# Changing a minibinder against an L,D-TPase domain

The target is an L,D-TPase catalytic domain-containing protein from Gammaproteobacteria. Its site comprises the strands at both ends of the chain shown, plus neighboring surfaces.

Target sequence: MSCFEKDHLIANYAISSGKNGVGEKINSGCTPRGWHKIYSILGIDLPINSVMVAREWTGEIYSESLATQFPERDWILTRVLQLDGLEPGRNKGGDVDTLHRYIYIHGTPDTTQLGIPGSHGCIRLNNDAIIELAAWATKNTLVYIQ

Starting 73-residue binder: QYKFIPPDLEGSDNMMHVDVLYEGKEEESLEELVEVLEEMIENAEEDSAEARVFKRFLRAVRRELREARRANQ

Backbone model:
């Protein structure tokens, strides 16, 4: 992931995306392509490793002990940035709607292997990266996914 | 034919580029992003805020493409 402010590159982050590659359809396990915007930024004041479910903090802090207890649990940590599609018929509306598919950019455990696809469509960053990204991003920041 | 619905930019000149398909192929990825930005500028109204925003991003992406090409020889 590359972040641009005006006419300058300001940051690069390693990511992990959908394990089935690119695709816009609901339930595909794919990361949707094209123009998006940041719809919302959640968890700004939460401590690192805060566990998020349905866009809300559960009160839990991620640990390896917690992960051992729940090995099948999908870990959404620290911050959530919701994506909204800007291309009707491609990534907005019907069964190709990024926002209503709940595709996020979010934090993930430090043990997650970034640079390799492994999610169900969300874009995963390490905790330090998602904290920095969430502090920099605003509602309506443009996102191009390819 | 894809339609694009411009967001309210609210004075923000910020963009993220997320690269899913181009594992380890930064030059090829940046070349495609240049083409995308050129198309957005071509389709935008002349002297619009949208056109100015995409022109700024295009300058940055072209700079990054030149650097990627130098790194690959």
């Amino acid at each position: 992931m590359s972040c641009f402010e005006k006419d300058h590159l300001i940051a690069n982050y390693a990511i992990s995306s959908g394990k089935n590659g690119v695709g816009e359809k609901i339930n595909s396990g794919c990361t949707p392509r094209g123009w998006h915007k940041i719809y919302s930024i959640l968890g700004i004041d939460l401590p690192i490793n805060s566990v998020m479910v349905a866009r809300e903090w559960t009160g839990e802090i991620y640990s390896e002990s917690l992960a051992t207890q729940f090995p099948e649990r999908d870990w959404i940590l620290t911050r959530v940035l919701q994506l909204d599609g800007l291309e009707p018929g491609r990534n907005k509306g019907g069964d190709v709607d990024t926002l209503h598919r709940y595709i996020y950019i979010h934090g993930t455990p430090d043990t997650t292997q970034l640079g390799i696809p492994g999610s169900h469509g969300c874009i995963r960053l390490n905790n330090d990266a998602i904290i920095e990204l969430a502090a920099w991003a605003t509602k309506n920041t443009l996102v191009y996914i390819q | 034919q894809y339609k694009f619905i411009p967001p309210d930019l609210e004075g923000s000149d910020n963009m993220m580029h997320v690269d899913v398909l181009y594992e380890g192929k930064e030059e090829e990825s940046l070349e495609e992003l240049v083409e995308v930005l050129e198309e957005m500028i071509e389709n935008a109204e002349e002297d619009s805020a949208e056109a100015r925003v995409f022109k700024r991003f295009l300058r940055a992406v072209r700079r990054e493409l030149r650097e990627a090409r130098r790194a690959n020889q």

All structures here are computed, so every effect on binding is a prediction rather than a measurement.

Names such as W35 denote target residues, while binder residues go by position. The binder's strand pairs with both terminal target strands, and its two helices lie over W35 and F4.

## Variant 1

Loop position 9 touches L142, loop position 23 grazes G115, and position 33 in the first helix rests on Y144. Does changing L to H at position 9, E to P at 23 and L to G at 33 weaken or strengthen association?

It greatly weakens predicted association, leaving no reliable pose. Glycine may cost both packing and helix stability, but no change is isolated.

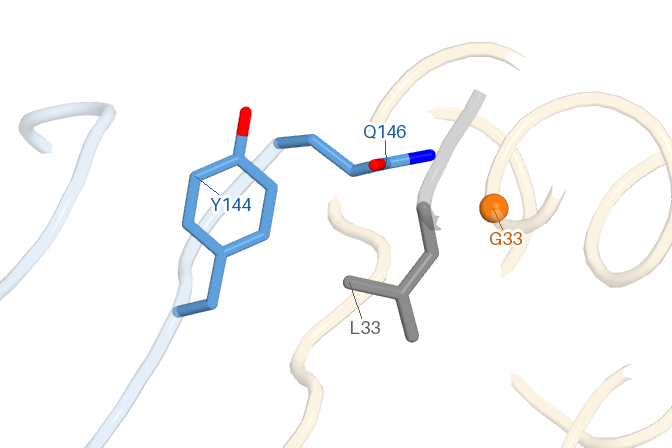
L to G at position 33 near Y144 and Q146, with the old side chain gray, the new orange and target residues blue. Only one of the repeated predictions is pictured each time, with dashes for its possible hydrogen bonds; the text goes by what most predictions agree on, which may be fewer bonds.

## Variant 2

Position 57, in the second helix, lies against F4. Does F to R at position 57 disrupt association?

Yes, predicted association is severely disrupted. No convincing pose emerges, suggesting that a charged group substitutes poorly for an aromatic ring beside F4.

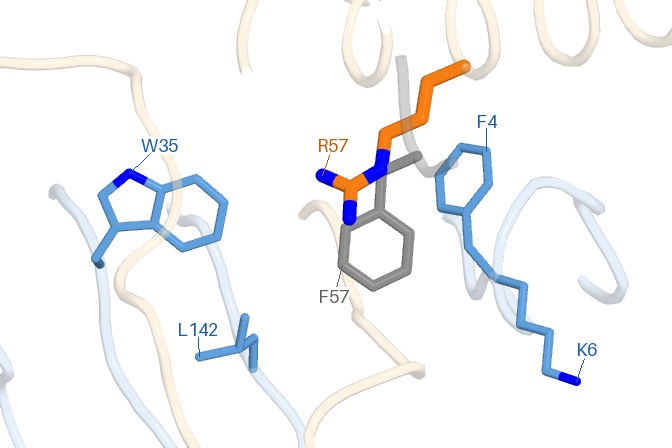
F to R at position 57, with F4, K6, W35 and L142.

## Variant 3

Strand position 14 touches W136 and T141 and pairs with the L142 backbone. Does N to R at position 14 bring stronger binding?

Yes, stronger binding is predicted, and the change is carried forward. Arginine keeps those contacts, adding a salt bridge to E5 and a hydrogen bond to the W136 backbone. Its longer polar reach probably helps.

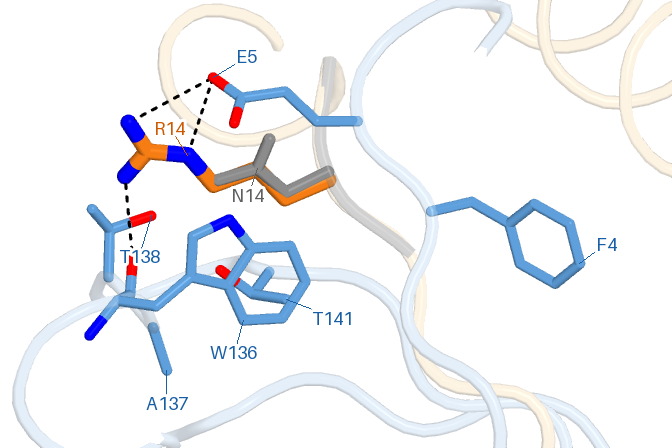
N to R at position 14, with E5, W136 and T141.

## Variant 4

Position 13 touches K6, 14 bridges to E5, and 57 and 64 meet F4. Weaker or stronger: the binder with D to K at position 13, R to F at 14, F to Q at 57 and E to F at 64?

Much weaker, by prediction. The salt bridge disappears, position 13 loses its K6 packing, and 15 and 64 lose their F4 packing. These losses may add up.

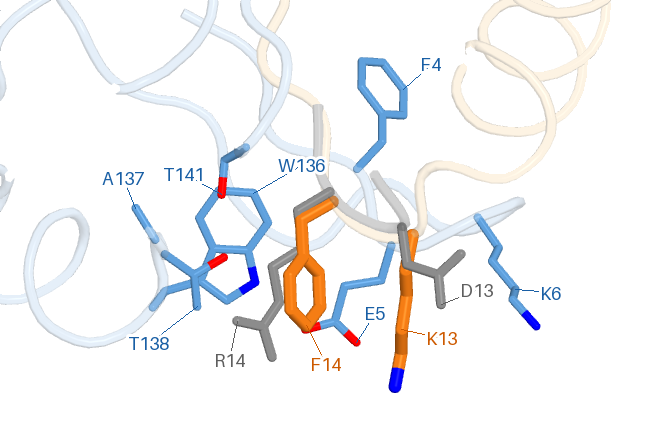
R to F at position 14 and D to K at 13, with E5, K6 and W136.

## Variant 5

Position 14 bridges to E5, 15 nestles among F4, W35 and L142, 29 hydrogen-bonds to Q146, and 61 touches F4. Does changing R to E at position 14, M to Q at 15, S to G at 29 and V to L at 61 weaken or strengthen association?

It sharply weakens modelled association. With no dependable pose, the cause is uncertain, though polar glutamine may suit its hydrophobic surroundings poorly.

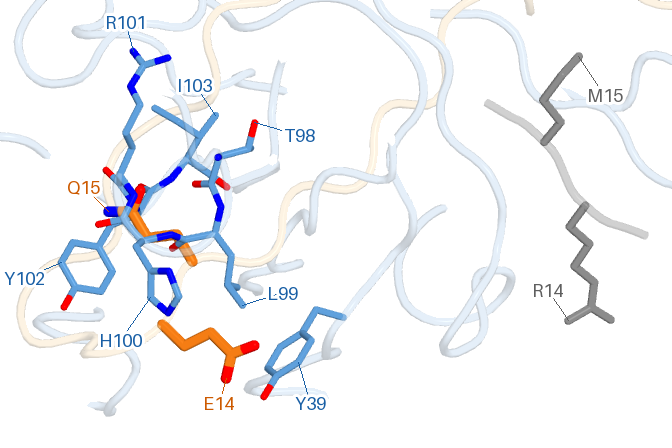
R to E at position 14 and M to Q at 15, laid onto the earlier pose, with Y39, H100 and Y102.

## Variant 6

Position 8 grazes N140, strand position 16 reaches I38 and L133, and 57 and 61 meet F4. Does changing D to T at position 8, M to V at 16, F to K at 57 and V to W at 61 disrupt association?

Yes, computed association suffers greatly. Valine gains C3 but loses I38 and L133, lysine leaves F4 for a D7 salt bridge, and position 5 loses its backbone bond to L86. Lost hydrophobic packing plausibly outweighs the gains.

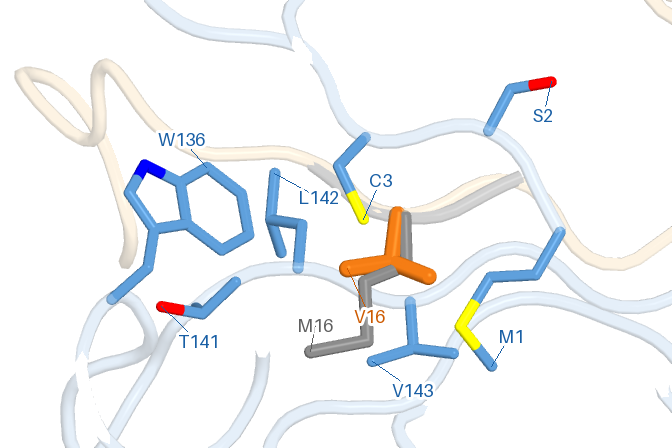
M to V at position 16, with M1, C3, W136 and V143.

## Variant 7

Loop position 13 rests against K6 and bonds to its backbone. Does D to T at position 13 bring stronger binding than the best design so far?

No; predicted binding is about equal. Threonine keeps both contacts, so the negative charge seems dispensable.

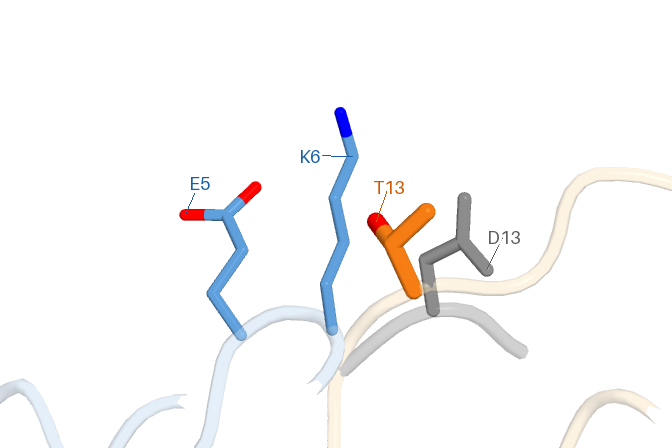
D to T at position 13, with E5 and K6.

## Variant 8

Position 8 grazes N140, 29 bonds to Q146, 56 touches K6 and D7, and 64 meets F4 and L9. Weaker or stronger: D to N at position 8, S to H at 29, R to W at 56 and E to K at 64?

Neither, by prediction. Position 8 has no steady partner, histidine and tryptophan keep their neighbors, and lysine hydrogen-bonds to S2 instead. These positions appear tolerant.

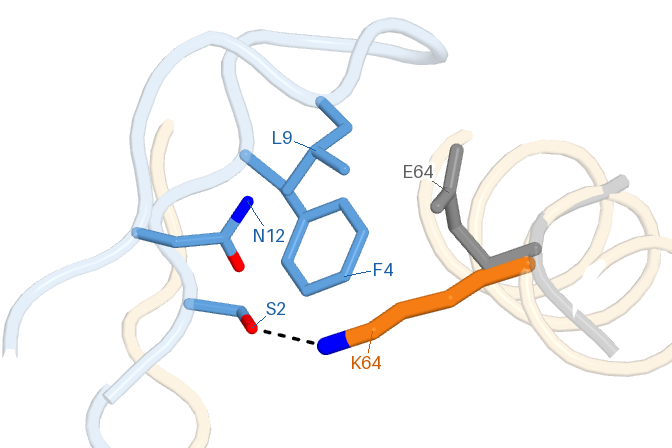
E to K at position 64, with S2, F4 and L9.

## Variant 9

Position 32 brushes Y144 and Q146, 40 rests on W35, 56 touches K6 and D7, and 64 meets F4 and L9. Does changing E to Q at position 32, M to R at 40, R to I at 56 and E to D at 64 weaken or strengthen association?

It greatly weakens predicted association. No trustworthy pose remains, so contacts cannot explain why.

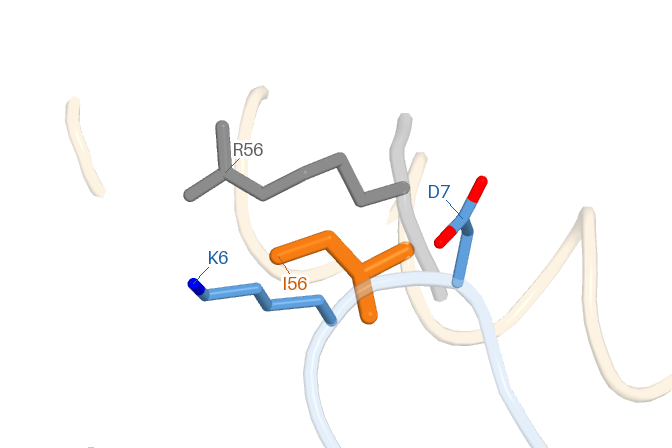
R to I at position 56, laid onto the earlier pose, with K6 and D7.

## Variant 10

Position 17 bonds to S2 and Q146, 21 grazes V22, 32 brushes Y144 and Q146, and 33 rests on Y144. Does changing H to L at position 17, L to S at 21, E to H at 32 and L to F at 33 disrupt association?

No, predicted association is promoted, and all four changes are kept. Leucine loses its hydrogen bond to Q146 but still touches it, while positions 19, 21 and 32 gain such bonds. Phenylalanine spans W35 and Y144. Either the added bonds or the broader aromatic packing could be responsible.

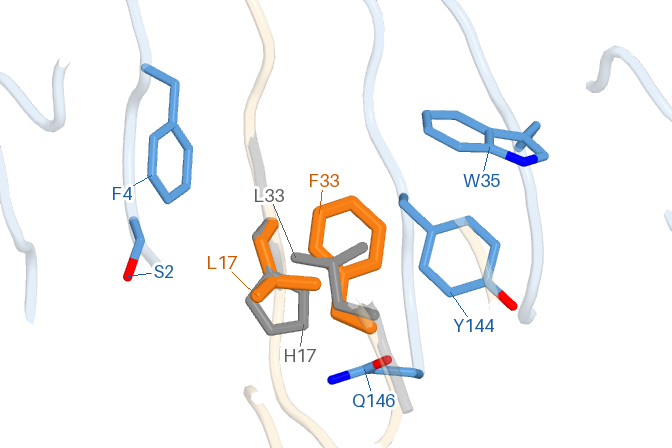
H to L at position 17 and L to F at 33, with W35, Y144 and Q146.

## Variant 11

Position 3 skims L86 to P88, 17 touches Q146, and 57 lies against F4 and K6. Does changing K to E at position 3, L to A at 17 and F to L at 57 bring stronger binding?

No, modelled binding weakens. Alanine keeps the S2 backbone bond but loses Q146, and leucine hardly reaches F4 or K6. The smaller side chains probably cover too little surface.

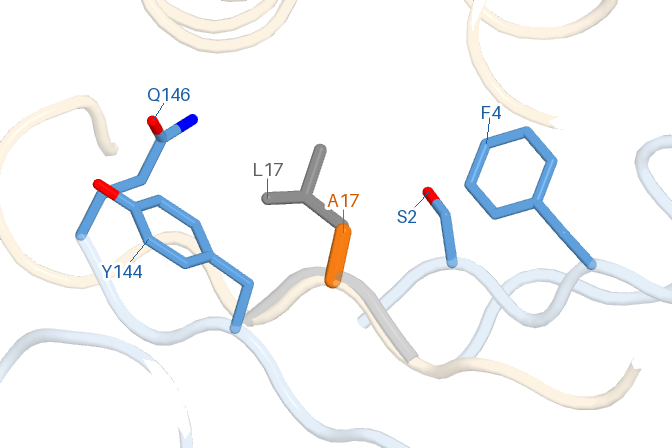
L to A at position 17, with S2 and Q146.

## Variant 12

Position 61, in the second helix, touches F4. Weaker or stronger: V to A at position 61?

Neither, as computed. Alanine only grazes F4, suggesting that this contact contributes little.

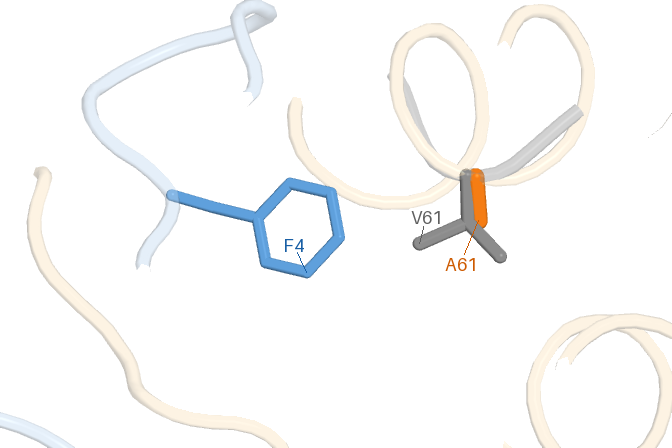
V to A at position 61, with F4.

## Variant 13

Position 2 touches E87 and R90, 5 meets L86 and P88, 9 grazes L142, and 14 bridges to E5. Does changing Y to H at position 2, I to Q at 5, L to I at 9 and R to E at 14 weaken or strengthen association?

It is predicted to do neither. Position 2 loses packing, while 5 and 9 keep their contacts. Glutamate sits near like-charged E5 but hydrogen-bonds to T138 and T141, which may compensate. The salt bridge thus appears replaceable.

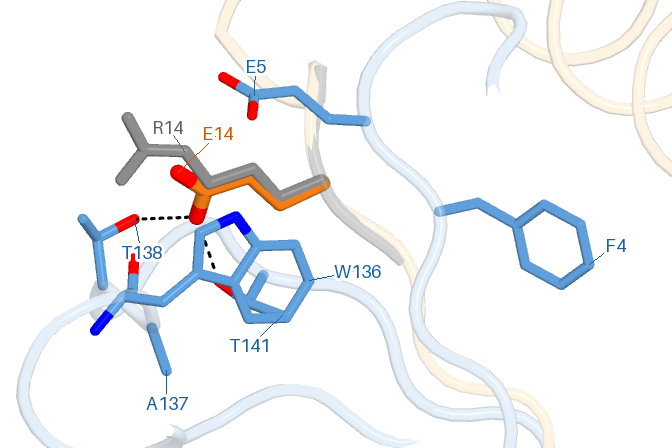
R to E at position 14, with E5, T138 and T141.

## Variant 14

Position 8 grazes N140, 15 and 37 touch W35, and 21 pairs with the Q146 backbone. Does changing D to N at position 8, M to Q at 15, S to F at 21 and L to Y at 37 disrupt association?

Yes, predicted association is heavily disrupted. Tyrosine keeps W35 but glutamine loses it, and positions 21, 22 and 29 lose contacts with Q146. Either region could account for the decline.

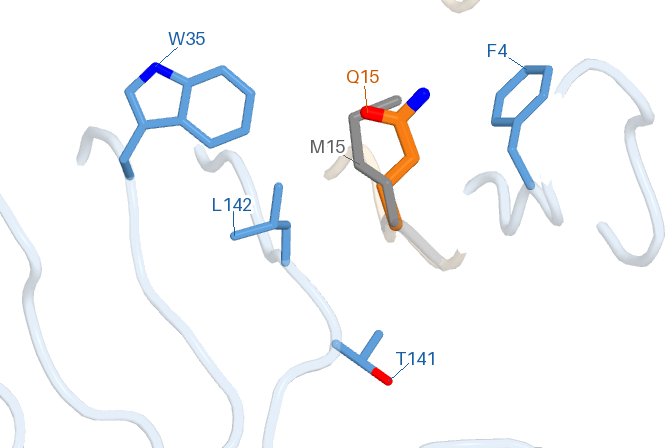
M to Q at position 15, with F4, W35 and L142.

## Variant 15

Loop position 12 grazes N140, 16 sits among M1, I38, L133, W136 and V143, and 40 rests on W35. Does changing S to N at position 12, M to L at 16 and M to R at 40 bring stronger binding?

Yes, stronger binding is predicted, and all three changes are kept. Asparagine hydrogen-bonds to the N140 backbone, leucine trades I38 for C3, and arginine stays on W35. The new bond or the repacked pocket may help, but neither is tested alone.

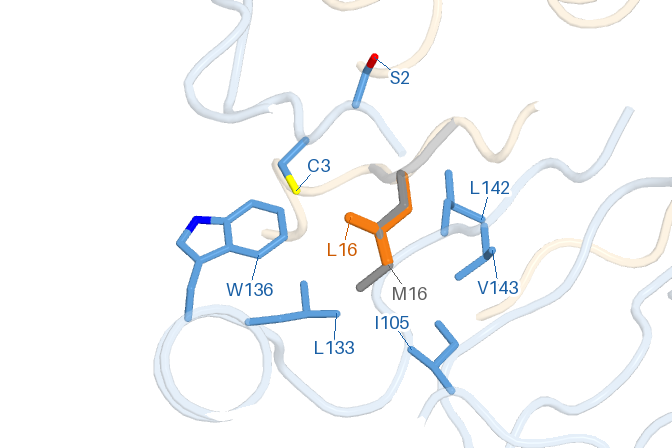
M to L at position 16, with C3, L133, W136 and V143.

## Variant 16

Position 3 skims L86 to P88, 40 rests on W35, 56 touches K6, and 57 meets F4 and K6. Weaker or stronger: K to R at position 3, R to E at 40, R to S at 56 and F to N at 57?

Far weaker, as modelled. Positions 3 and 40 lack steady contacts, while 56 and 57 scarcely reach the target. Reduced cover over F4 and W35 is a likely cause.

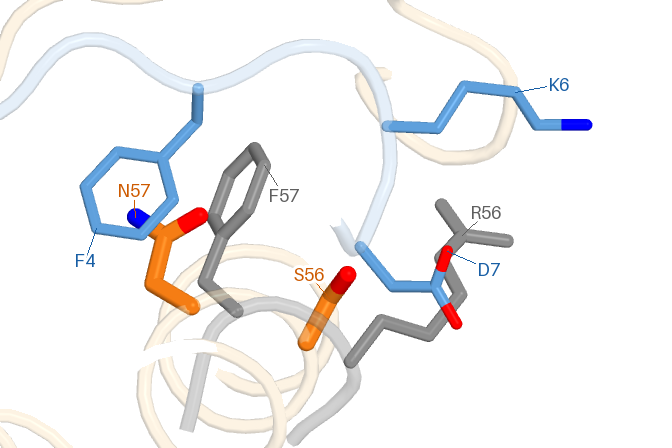
F to N at position 57 and R to S at 56, the old binder laid onto the new pose, with F4, K6 and D7.

## Variant 17

Position 12 hydrogen-bonds to the N140 backbone. Does N to P at position 12 weaken or strengthen association?

It does neither in the prediction. Proline loses that bond and just brushes E5 and T138, so the bond seems unnecessary.

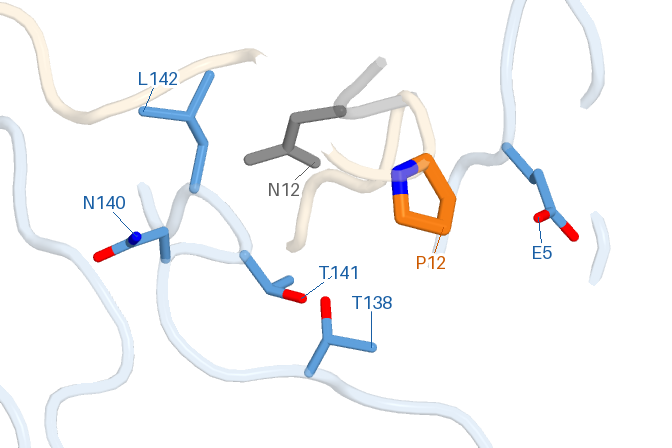
N to P at position 12, with E5, T138 and N140.

## Variant 18

Position 61 still touches F4. Does V to H at position 61 disrupt association?

Yes, computed association is severely disrupted. Histidine bonds to S2 and touches F4 and L9, but positions 2 and 5 lose contacts with L86, P88 and R90. Since alanine is tolerated, added bulk or polarity may shift the binder.

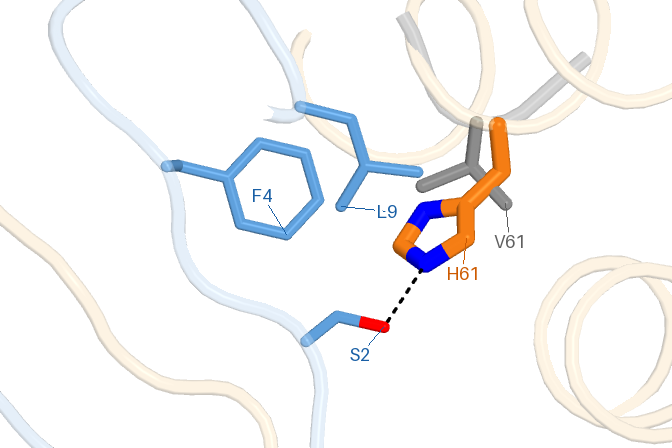
V to H at position 61, the old binder laid onto the new pose, with S2, F4 and L9.

## What this target wants

Variant 15, which includes the changes from variants 3 and 10, is best overall. Its modelled interface is confident, and its predicted binding far exceeds the starting design's.

Final sequence: QYKFIPPDLEGNDRMLLVDVSYEGKEEESLEHFVEVLEERIENAEEDSAEARVFKRFLRAVRRELREARRANQ

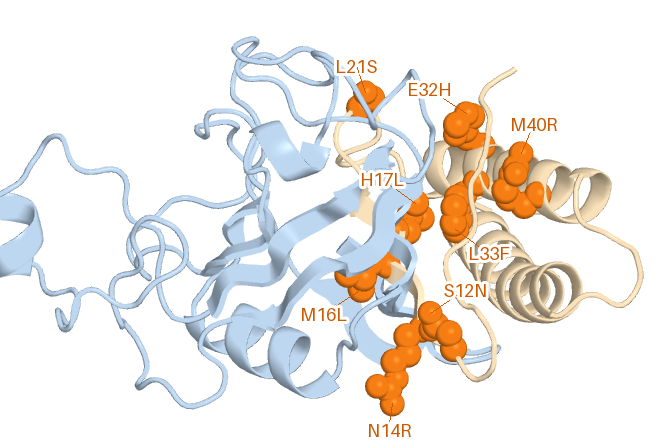
The final complex, with the target pale blue, the binder pale orange and side chains differing from the start as orange spheres.

The predictions favor a binder strand at positions 14 to 18 that pairs with both target strands. Along it, they favor a long polar residue at 14, methionine at 15 against F4, W35 and L142, and leucine at 16 toward L133 and W136. From the helices, they favor phenylalanine at 57 against F4 and at 33 across W35 and Y144, with small, nonpolar valine or alanine at 61. Hydrogen bonds to Q146 from positions 19, 21 and 32 also accompany better predicted binding. Several of these preferences rest on grouped changes.

Positions 12 and 13 appear tolerant. The predictions disfavor arginine at 57 and histidine at 61 and, less certainly, other replacements at 57, glutamine at 15, valine at 16 and glycine at 33.